The target is a putative 3-mercaptopyruvate sulfurtransferase from bacteria, and the sequence shown may be one domain of it. Enzymes of this family transfer sulfur by way of a catalytic cysteine.

Target sequence: MIQPQLIVSPAWLAEHLEDPNIVIVDCRFSLANPQLGQQQYQESHIPGAFYLDLDQDLSSQIQKHGGRHPLPNPEKLSKKLSEIGITSEQTLVVAYDDSRLAFASRLWWLLRYFGHKKIALLDGGFSQWKNSNYPISSNIPTTKLGQFTPEIQSEMLVNIETVKARKDLPGVVLIDSREPERYLGKTEPIDPIAGCIPGAVNYPWQEVTETTGFVKINEQSQRWENIKDSEEIIVYCGSGVTACVNLFSLELAGIDQAKLYGGSWSDWCSYLIEEQKS

The binder is a 63-residue minibinder. It meets a site built largely from loops: Phe29 to Pro34, Ile62 to His69, Asp98 to Arg100, Glu188 to Pro192 and Cys237 to Gly240. Helical residues such as Leu36, Glu43, Phe103 and Trp205 complete the surface, which mixes greasy patches with charged side chains and exposed backbone.

Starting binder sequence: MDFERIKKRLEKFRAEFEREFLKMFDRQIEKAKRKNKVLSAEAIKKIEEKAQSEFNLKALKYL

Structure prediction before any mutation:
Amino acid sequence: MIQPQLIVSPAWLAEHLEDPNIVIVDCRFSLANPQLGQQQYQESHIPGAFYLDLDQDLSSQIQKHGGRHPLPNPEKLSKKLSEIGITSEQTLVVAYDDSRLAFASRLWWLLRYFGHKKIALLDGGFSQWKNSNYPISSNIPTTKLGQFTPEIQSEMLVNIETVKARKDLPGVVLIDSREPERYLGKTEPIDPIAGCIPGAVNYPWQEVTETTGFVKINEQSQRWENIKDSEEIIVYCGSGVTACVNLFSLELAGIDQAKLYGGSWSDWCSYLIEEQKS
Amino acid sequence: MDFERIKKRLEKFRAEFEREFLKMFDRQIEKAKRKNKVLSAEAIKKIEEKAQSEFNLKALKYL
């Protein structure tokens, strides 16, 4: 229909590559090798796509608190969005990655946090685009400046004080998006403390997609059946990135009021360590 | 945790991850050489790309 599209197929995008009202954004990234996403973009990408980087564009510098991927400065990101031709509330943005939406959904969430709802994710990522034999390019595009002005949707984000104050209240559900072994405290390879925020329930973010990268579109409503009637839904992960896949999944299920705990487990740990020293 | 501790943990993670990637890449190269004694530059690049993709997927667990 004419309903806001949350996800688009490779076939749909291939038919719209020349649409001047669409801006395509490549969000490929590797935590293990932070230069890899940019390198992969330079080698090949969807024709006309611009690149946005998790660390440089979609995050700010790590601090003592705030987690491993703090939110970006709104003015800095908005300037970048304008530079790649995005105009608030007018431009349809189509974001993709090759990591089962982990990084594309971070941009999806950030645009909505800035008040821009015309944002869709490419189903299947770059690999399925290539497997379908659609065009690729190494050309770095140019464009006319857009005019992106953020309108912060402050209700979409919570901090640690809010989580501590609300997580145990009736009607509030706290969702841990991490893999079960991290949630259970059996392994923790990067954050300093193993475990989860007390009271959290586990909905591993990788359940949203198939290993091919395609969204399990018909399963999302049932997935959230036990959550849908909660008065408040707070979602976190390790650093505030993969939680955005669950927020996207909730939106696919018609639940549009869930909130991100942006600093997530890494921020929670930073306060636990501080408390033990005092 | 302060900024320097977070950076050191990331550096350690990346170094260990690189070592495991290189081990897997070397094993796949040796396996391919046993089936075909000469590998083209293109074949080596394809093996590297596949190995990189597999390790990128493993890295997602740390977000």

In the starting model, two binder helices share the work. Helix 1 places Phe3, Ile6, Arg9, Leu10, Phe13, Arg14 and Phe17 against the target, and helix 2 contributes Gln52, Asn56, Leu60, Lys61 and Tyr62, with Leu63 at the chain end. Structures and binding effects alike are computed estimates, not measurements, and would need experimental confirmation.

The first mutant combines four binder swaps, p.Phe3Leu, p.Phe17Pro, p.Tyr62Leu and p.Leu63Asn, and shows a large predicted loss, so the start remains the best design so far. There, Phe3 packs against target Ile62, Phe17 against Ala32 and Tyr62 against Pro189, while Leu63 sits among Leu31, Phe103 and Thr242. The mutant has no dependable predicted placement, so its new contacts cannot be read. Proline within helix 1 probably disturbs the fold, but the four effects cannot be separated.

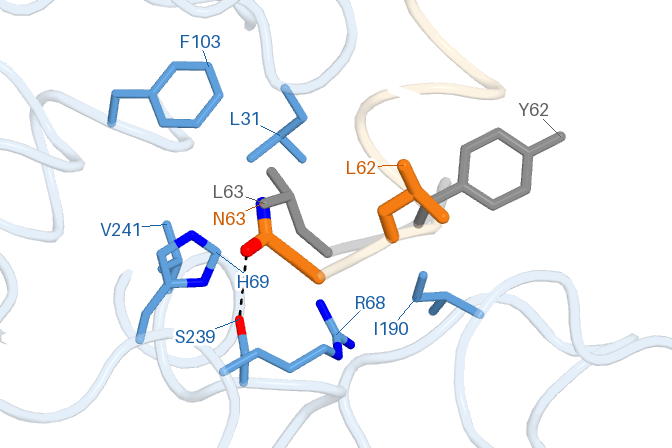
Binder swaps p.Tyr62Leu and p.Leu63Asn, old side chains gray and new ones orange, near target Leu31, Arg68, His69, Phe103, Ile190, Ser239 and Val241 in blue. Throughout, dashed lines are the polar contacts of just the one model drawn; the description keeps to bonds found in a majority of the models.

A single swap in helix 2, p.Leu57Phe, brings no predicted change, and the start is kept. Binder Leu57 has no steady target contact, whereas Phe57 packs against target Arg100. The added contact is presumably too peripheral to matter much.

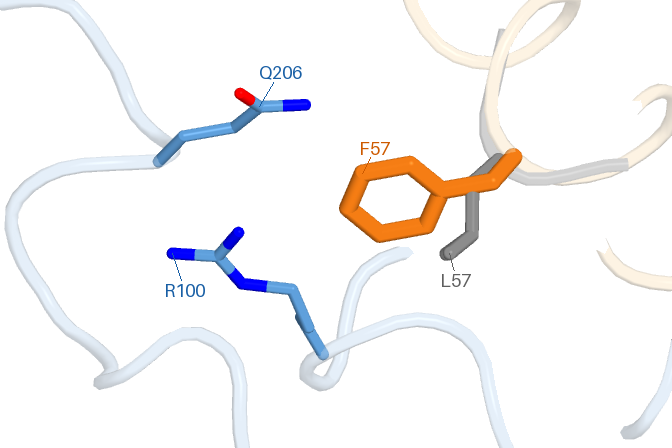
Binder swap p.Leu57Phe near target Arg100 and Gln206.

Near the end of helix 2, p.Tyr62Arg alone gives a predicted loss and is not carried forward. Binder Tyr62 packs on target Pro189, and its backbone hydrogen-bonds to Arg68. The arginine mutant has no trustworthy modelled pose. One likely reason is that arginine lacks the aromatic ring that Tyr62 offers to the proline.

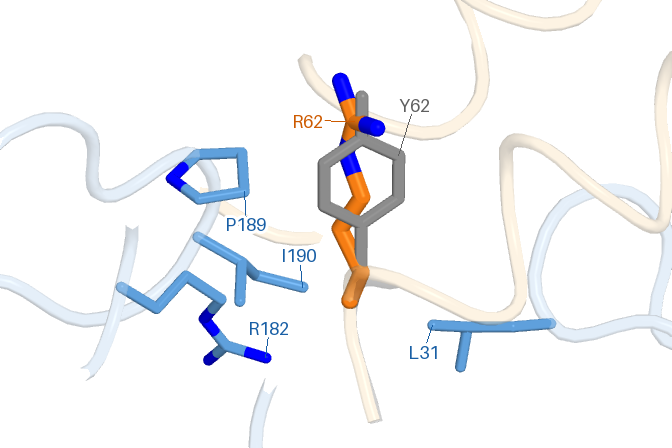
Binder swap p.Tyr62Arg near target Leu31, Arg182, Pro189 and Ile190.

The next mutant pairs p.Arg14Leu with p.Tyr62Met, and again there is a predicted loss; the start still stands. The side chain of binder Arg14 hydrogen-bonds to the backbone of target Leu31 and packs on Ala32 and Pro34. Leucine cannot make that hydrogen bond, and methionine has no ring for Pro189, so either swap could contribute. The replacement contacts are not reliably predicted.

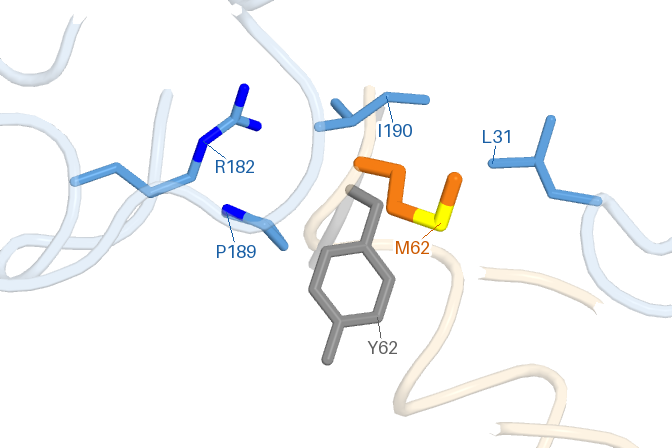
Binder swap p.Tyr62Met near target Leu31, Arg182, Pro189 and Ile190.

With p.Ile6Arg and p.Leu63Ala together, the predicted loss is large, and the best design so far is unchanged. Binder Ile6 packs on target Arg68, so arginine there would bring two positive charges close together. Leu63 fills a greasy spot at Leu31, Phe103 and Thr242 that alanine is probably too small to fill. No confident placement shows which swap does more harm.

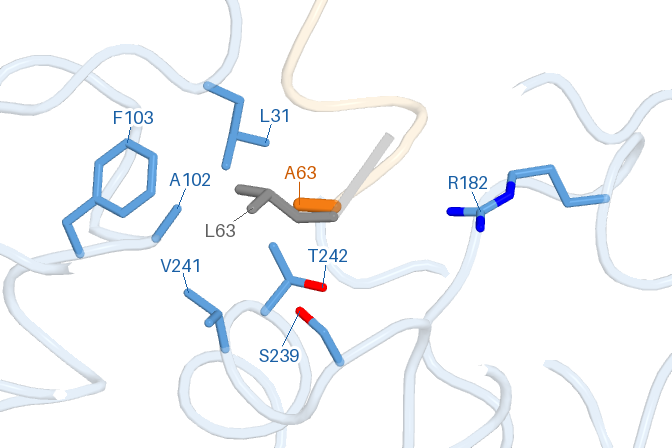
Binder swap p.Leu63Ala near target Leu31, Ala102, Phe103, Arg182, Ser239, Val241 and Thr242.

Two shortening swaps, p.Ile6Ser and p.Leu60Ala, give a predicted gain together, and this mutant becomes the best design so far. Binder Ser6 only grazes target Ile190 and Pro192 in place of the old packing on Arg68. Ala60 keeps Trp205 but gives up Ser99 and Phe103. Elsewhere, binder Arg9 now packs on Asp191 and Pro192, and Phe13 on Pro189. The smaller side chains may let the helices settle closer, though neither swap can be credited alone.

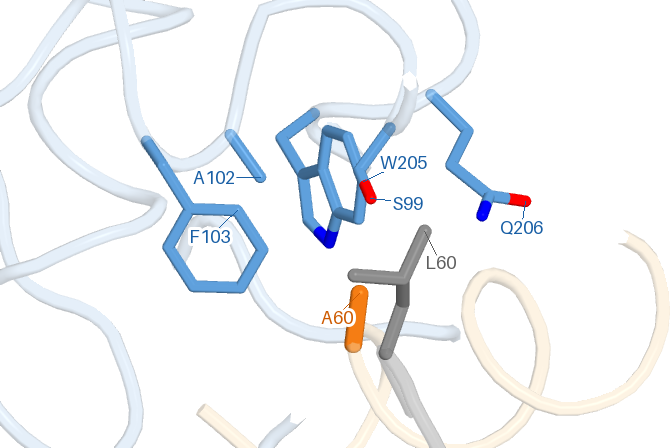
Binder swap p.Leu60Ala near target Ser99, Ala102, Phe103, Trp205 and Gln206.

On that background, p.Tyr62Pro causes a large predicted loss and is dropped. Binder Tyr62 now packs on target Arg182, Pro189 and Ile190, with its backbone still hydrogen-bonded to Arg68. The proline mutant has no dependable pose. Proline removes the aromatic ring and also tends to disrupt a helix.

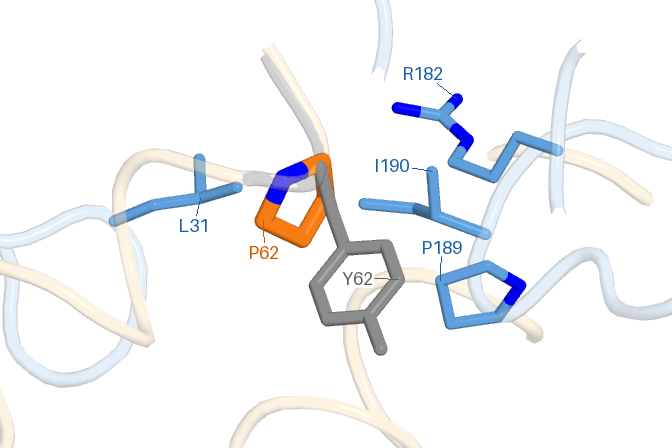
Binder swap p.Tyr62Pro near target Leu31, Arg182, Pro189 and Ile190.

Helix 2 then takes p.Glu49Asp and p.Asn56Ser, a pair with a predicted gain, and the mutant is carried forward. Binder Asp49 still lies near target Glu43, an unfavorable pairing of like charges. Ser56 keeps the hydrogen bond to target Ser30 that Asn56 made, and binder Ala59 gains packing on Ala32. The smaller serine may make room for that contact, but the two swaps are not tested apart.

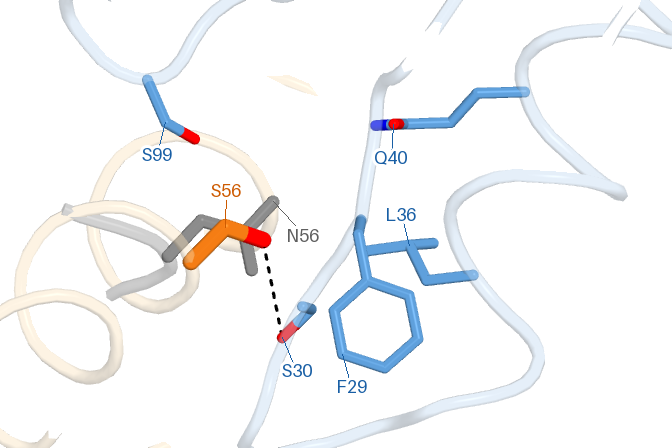
Binder swap p.Asn56Ser near target Phe29, Ser30, Leu36, Gln40 and Ser99.

Four swaps, p.Asp2Gln, p.Arg5Val, p.Lys7Glu and p.Leu57Phe, leave the prediction essentially level, so the best design so far is retained. Binder Phe57 adds target Trp205 and Gln206 to the Ser99 and Arg100 contacts of Leu57, and Gln2 packs on Ser270 and Ile273. Val5 merely brushes Pro192, and residue 7 touches nothing before or after. Ala59 loses Ala32, which may offset the new contacts.

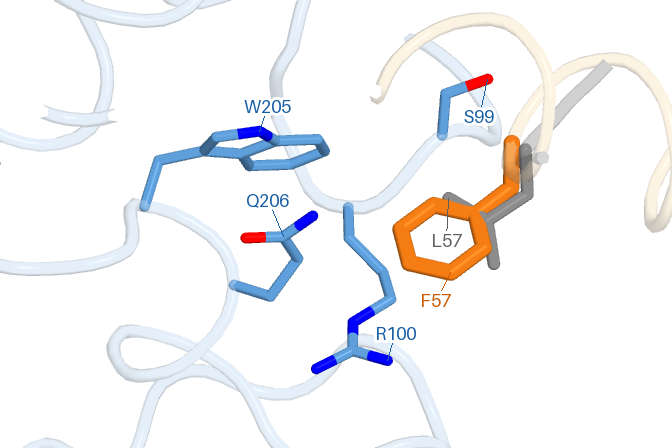
Binder swap p.Leu57Phe near target Ser99, Arg100, Trp205 and Gln206.

The mutant with p.Phe3Ile, p.Phe17Met, p.Gln52Met and p.Ser53Arg shows a predicted gain and becomes the best design so far. Binder Ile3 packs on target Gln63 instead of Ile62, and Met17 keeps Ala32. Met52 touches Leu36 more lightly than Gln52 did. Arg53 gains a hydrogen bond to Ser127, a plausible source of benefit given its longer, polar side chain. Other contacts weaken, including the hydrogen bond from Arg9 to the backbone of Asp191, so the credit stays shared.

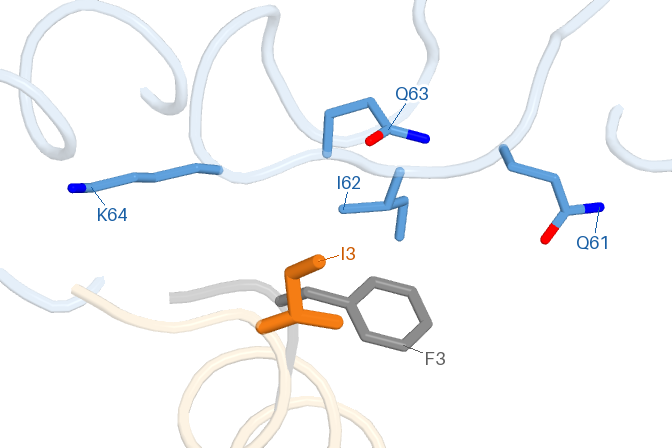
Binder swap p.Phe3Ile near target Gln61, Ile62, Gln63 and Lys64.

Swapping p.Arg14Phe and p.Tyr62Glu together produces a large predicted loss; neither is kept. Binder Phe14 packs on target Leu31, Ala32 and Ile190 but loses the hydrogen bond to the backbone of Leu31. Glu62 keeps the backbone bond to Arg68, packs on Pro189 and Ile190, and forms a salt bridge with Arg182. It also sits near Glu179 and Glu188, whose like charge probably works against it.

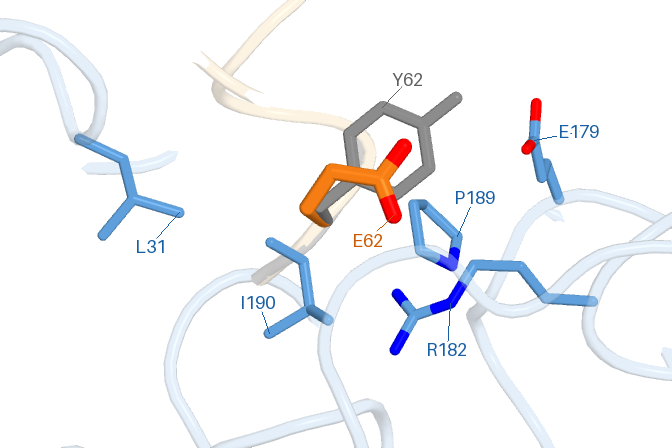
Binder swap p.Tyr62Glu near target Leu31, Glu179, Arg182, Pro189 and Ile190.

In helix 1, p.Phe13Lys with p.Arg14Met gives a predicted loss, and the best design so far stays in place. Binder Lys13 still packs on target Pro189 and Ile190 but loses Leu31. Met14 packs on Leu31 and Ala32 without the hydrogen bond to the backbone of Leu31. Arg9 gains hydrogen bonds to the backbone of Glu188 and Asp191, yet these do not rescue the mutant. Replacing an aromatic ring with a charge, and a hydrogen-bonding side chain with a greasy one, plausibly explains the result.

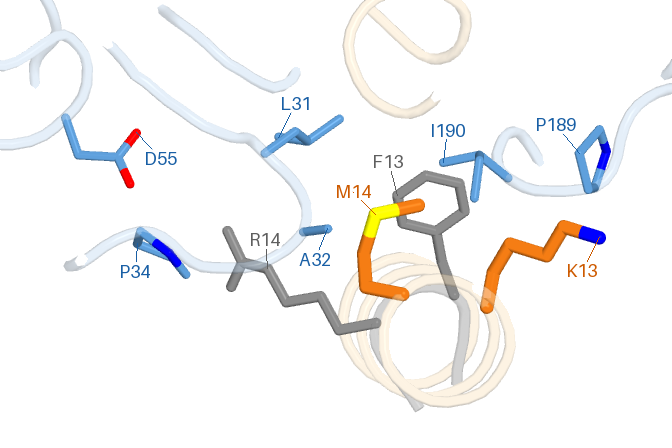
Binder swaps p.Phe13Lys and p.Arg14Met near target Leu31, Ala32, Pro34, Asp55, Pro189 and Ile190.

At the two chain ends, p.Met1Ile and p.Lys61Leu make no predicted difference, and neither is adopted. Binder Met1 has only light contacts with target Lys64, Ser270 and Ile273, and Ile1 has none that are steady. Leu61 packs on Glu179 and Gln206, and the backbone at this position keeps its hydrogen bond to Arg182. That preserved bond may be why the lysine's charge appears dispensable.

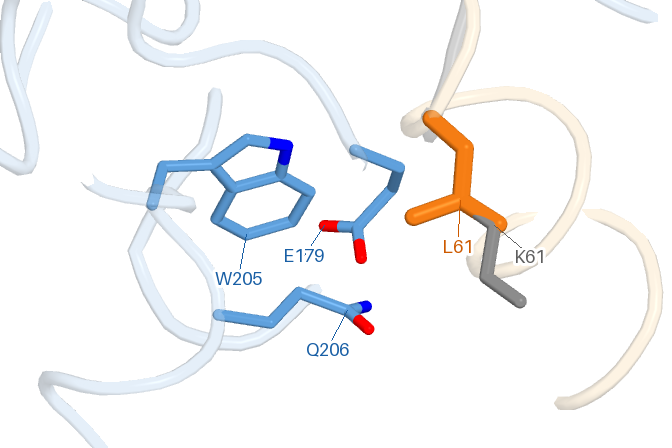
Binder swap p.Lys61Leu near target Glu179, Trp205 and Gln206.

A lone swap, p.Met52His, yields a predicted gain and is carried forward. Binder Met52 only skims target Leu36, whereas His52 packs on it, and Tyr62 regains Ile190. The histidine ring probably offers Leu36 a better surface than the flexible methionine does.

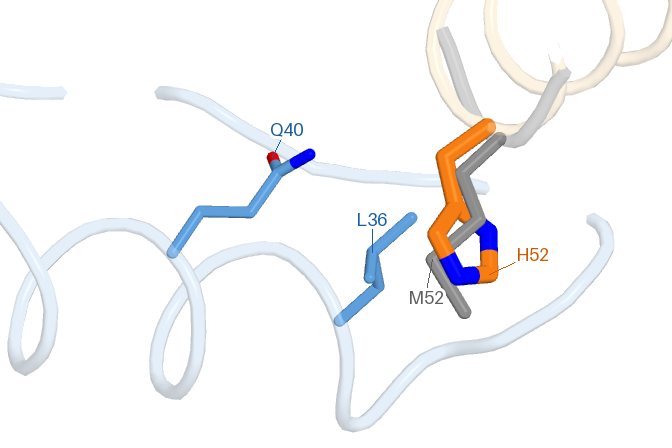
Binder swap p.Met52His near target Leu36 and Gln40.

Next come p.Lys7Glu and p.Lys8Arg, which have no predicted effect, so the histidine mutant remains the best design so far. Neither binder position has a steady target contact before or after. Arg9 loses its packing on target Pro192, without visible consequence. Residues facing away from the target would be expected to tolerate such swaps.

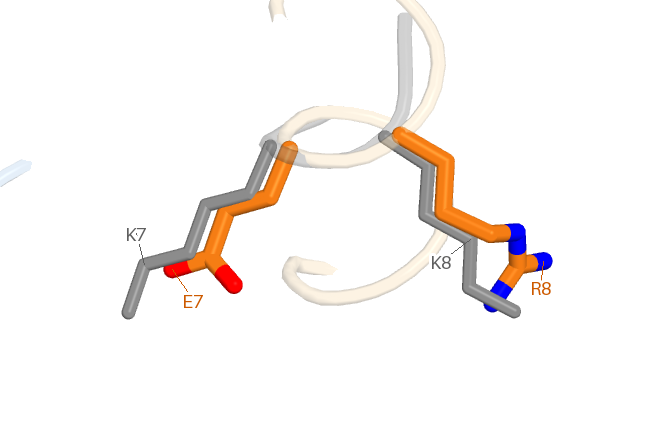
Binder swaps p.Lys7Glu and p.Lys8Arg, with no target residue close enough to be drawn.

The combination of p.Arg9His, p.Arg53Gln, p.Ala59Ser and p.Leu63Glu shows a predicted loss and is set aside. Binder Arg9 gives up its hydrogen bonds to the backbone of target Ile190 and Asp191, and His9 only grazes Ile190. Gln53 bonds to the backbone of Asp98 but loses the salt bridge to that residue and the bond to Ser127. Ser59 touches Leu31 and Ala32 more weakly than Ala59. Glu63 even gains a salt bridge with Arg68, so the loss more likely comes from the weakened contacts elsewhere, though the swaps are not separated.

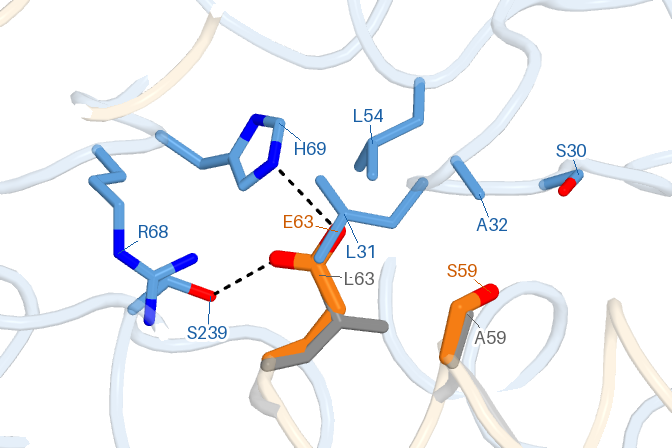
Binder swaps p.Ala59Ser and p.Leu63Glu near target Ser30, Leu31, Ala32, Leu54, Arg68, His69 and Ser239.

Finally, p.Ser56Pro and p.Leu63Lys together bring a large predicted loss, and the best design so far is unchanged. Binder Ser56 hydrogen-bonds to target Ser30, which a proline side chain cannot do, and Leu63 packs among Leu31, Phe103, Val241 and Thr242, where lysine would bring a charge. The mutant's own pose is not dependable, so the share of each swap is unknown.

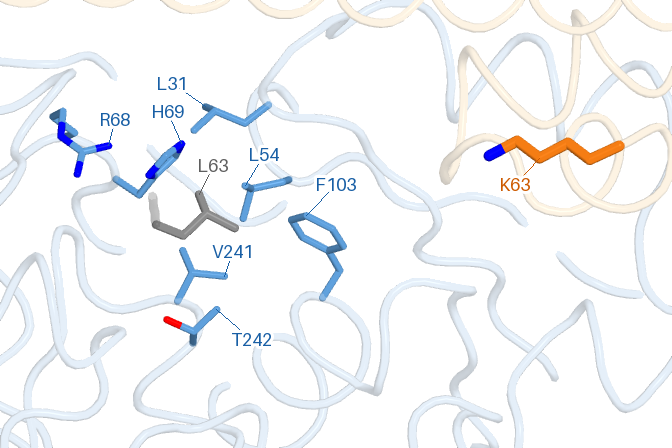
Binder swap p.Leu63Lys, laid onto the earlier design's pose, near target Leu31, Leu54, Arg68, His69, Phe103, Val241 and Thr242.

The overall best is therefore the mutant that gained p.Met52His. It carries Ile3, Ser6, Met17, Asp49, His52, Arg53, Ser56 and Ala60 in place of the starting residues, and shows a large predicted gain over the start.

Final binder sequence: MDIERSKKRLEKFRAEMEREFLKMFDRQIEKAKRKNKVLSAEAIKKIEDKAHREFSLKAAKYL

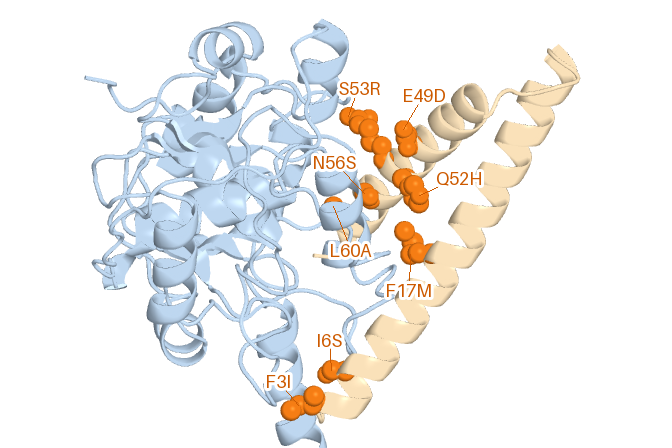
The whole final complex, with the target pale blue, the binder pale orange and the side chains that differ from the start shown as orange spheres.

For this target, the predictions favor an aromatic tyrosine at binder position 62, against target Pro189 and Ile190. Every replacement tried there loses, and arginine and proline do so on their own. Position 63 appears to want a greasy leucine among Leu31, Phe103, Val241 and Thr242; asparagine, alanine, glutamate and lysine all appear in losing mutants, but always alongside other swaps.

In helix 1, arginines at 9 and 14 suit the exposed backbone of Ile190, Asp191 and Leu31, and Phe13 suits the greasy surface between them. The evidence for these three comes only from combined swaps. Position 6 accepts a small serine in a winning pair, while arginine there, facing Arg68, belongs to a losing one.

In helix 2, histidine at 52 is favored over methionine against Leu36. Arginine at 53 can pair with Asp98 and Ser127, serine at 56 keeps Ser30, and alanines at 59 and 60 fit closely against Leu31, Ala32 and Trp205; support for these four again comes from combinations. Positions 7 and 8 look free to vary, and phenylalanine at 57 adds contact without predicted benefit. What the predictions disfavor most clearly is losing the ring at 62. They also advise caution with proline inside either helix, and with trading the arginines that reach target backbone for greasy side chains.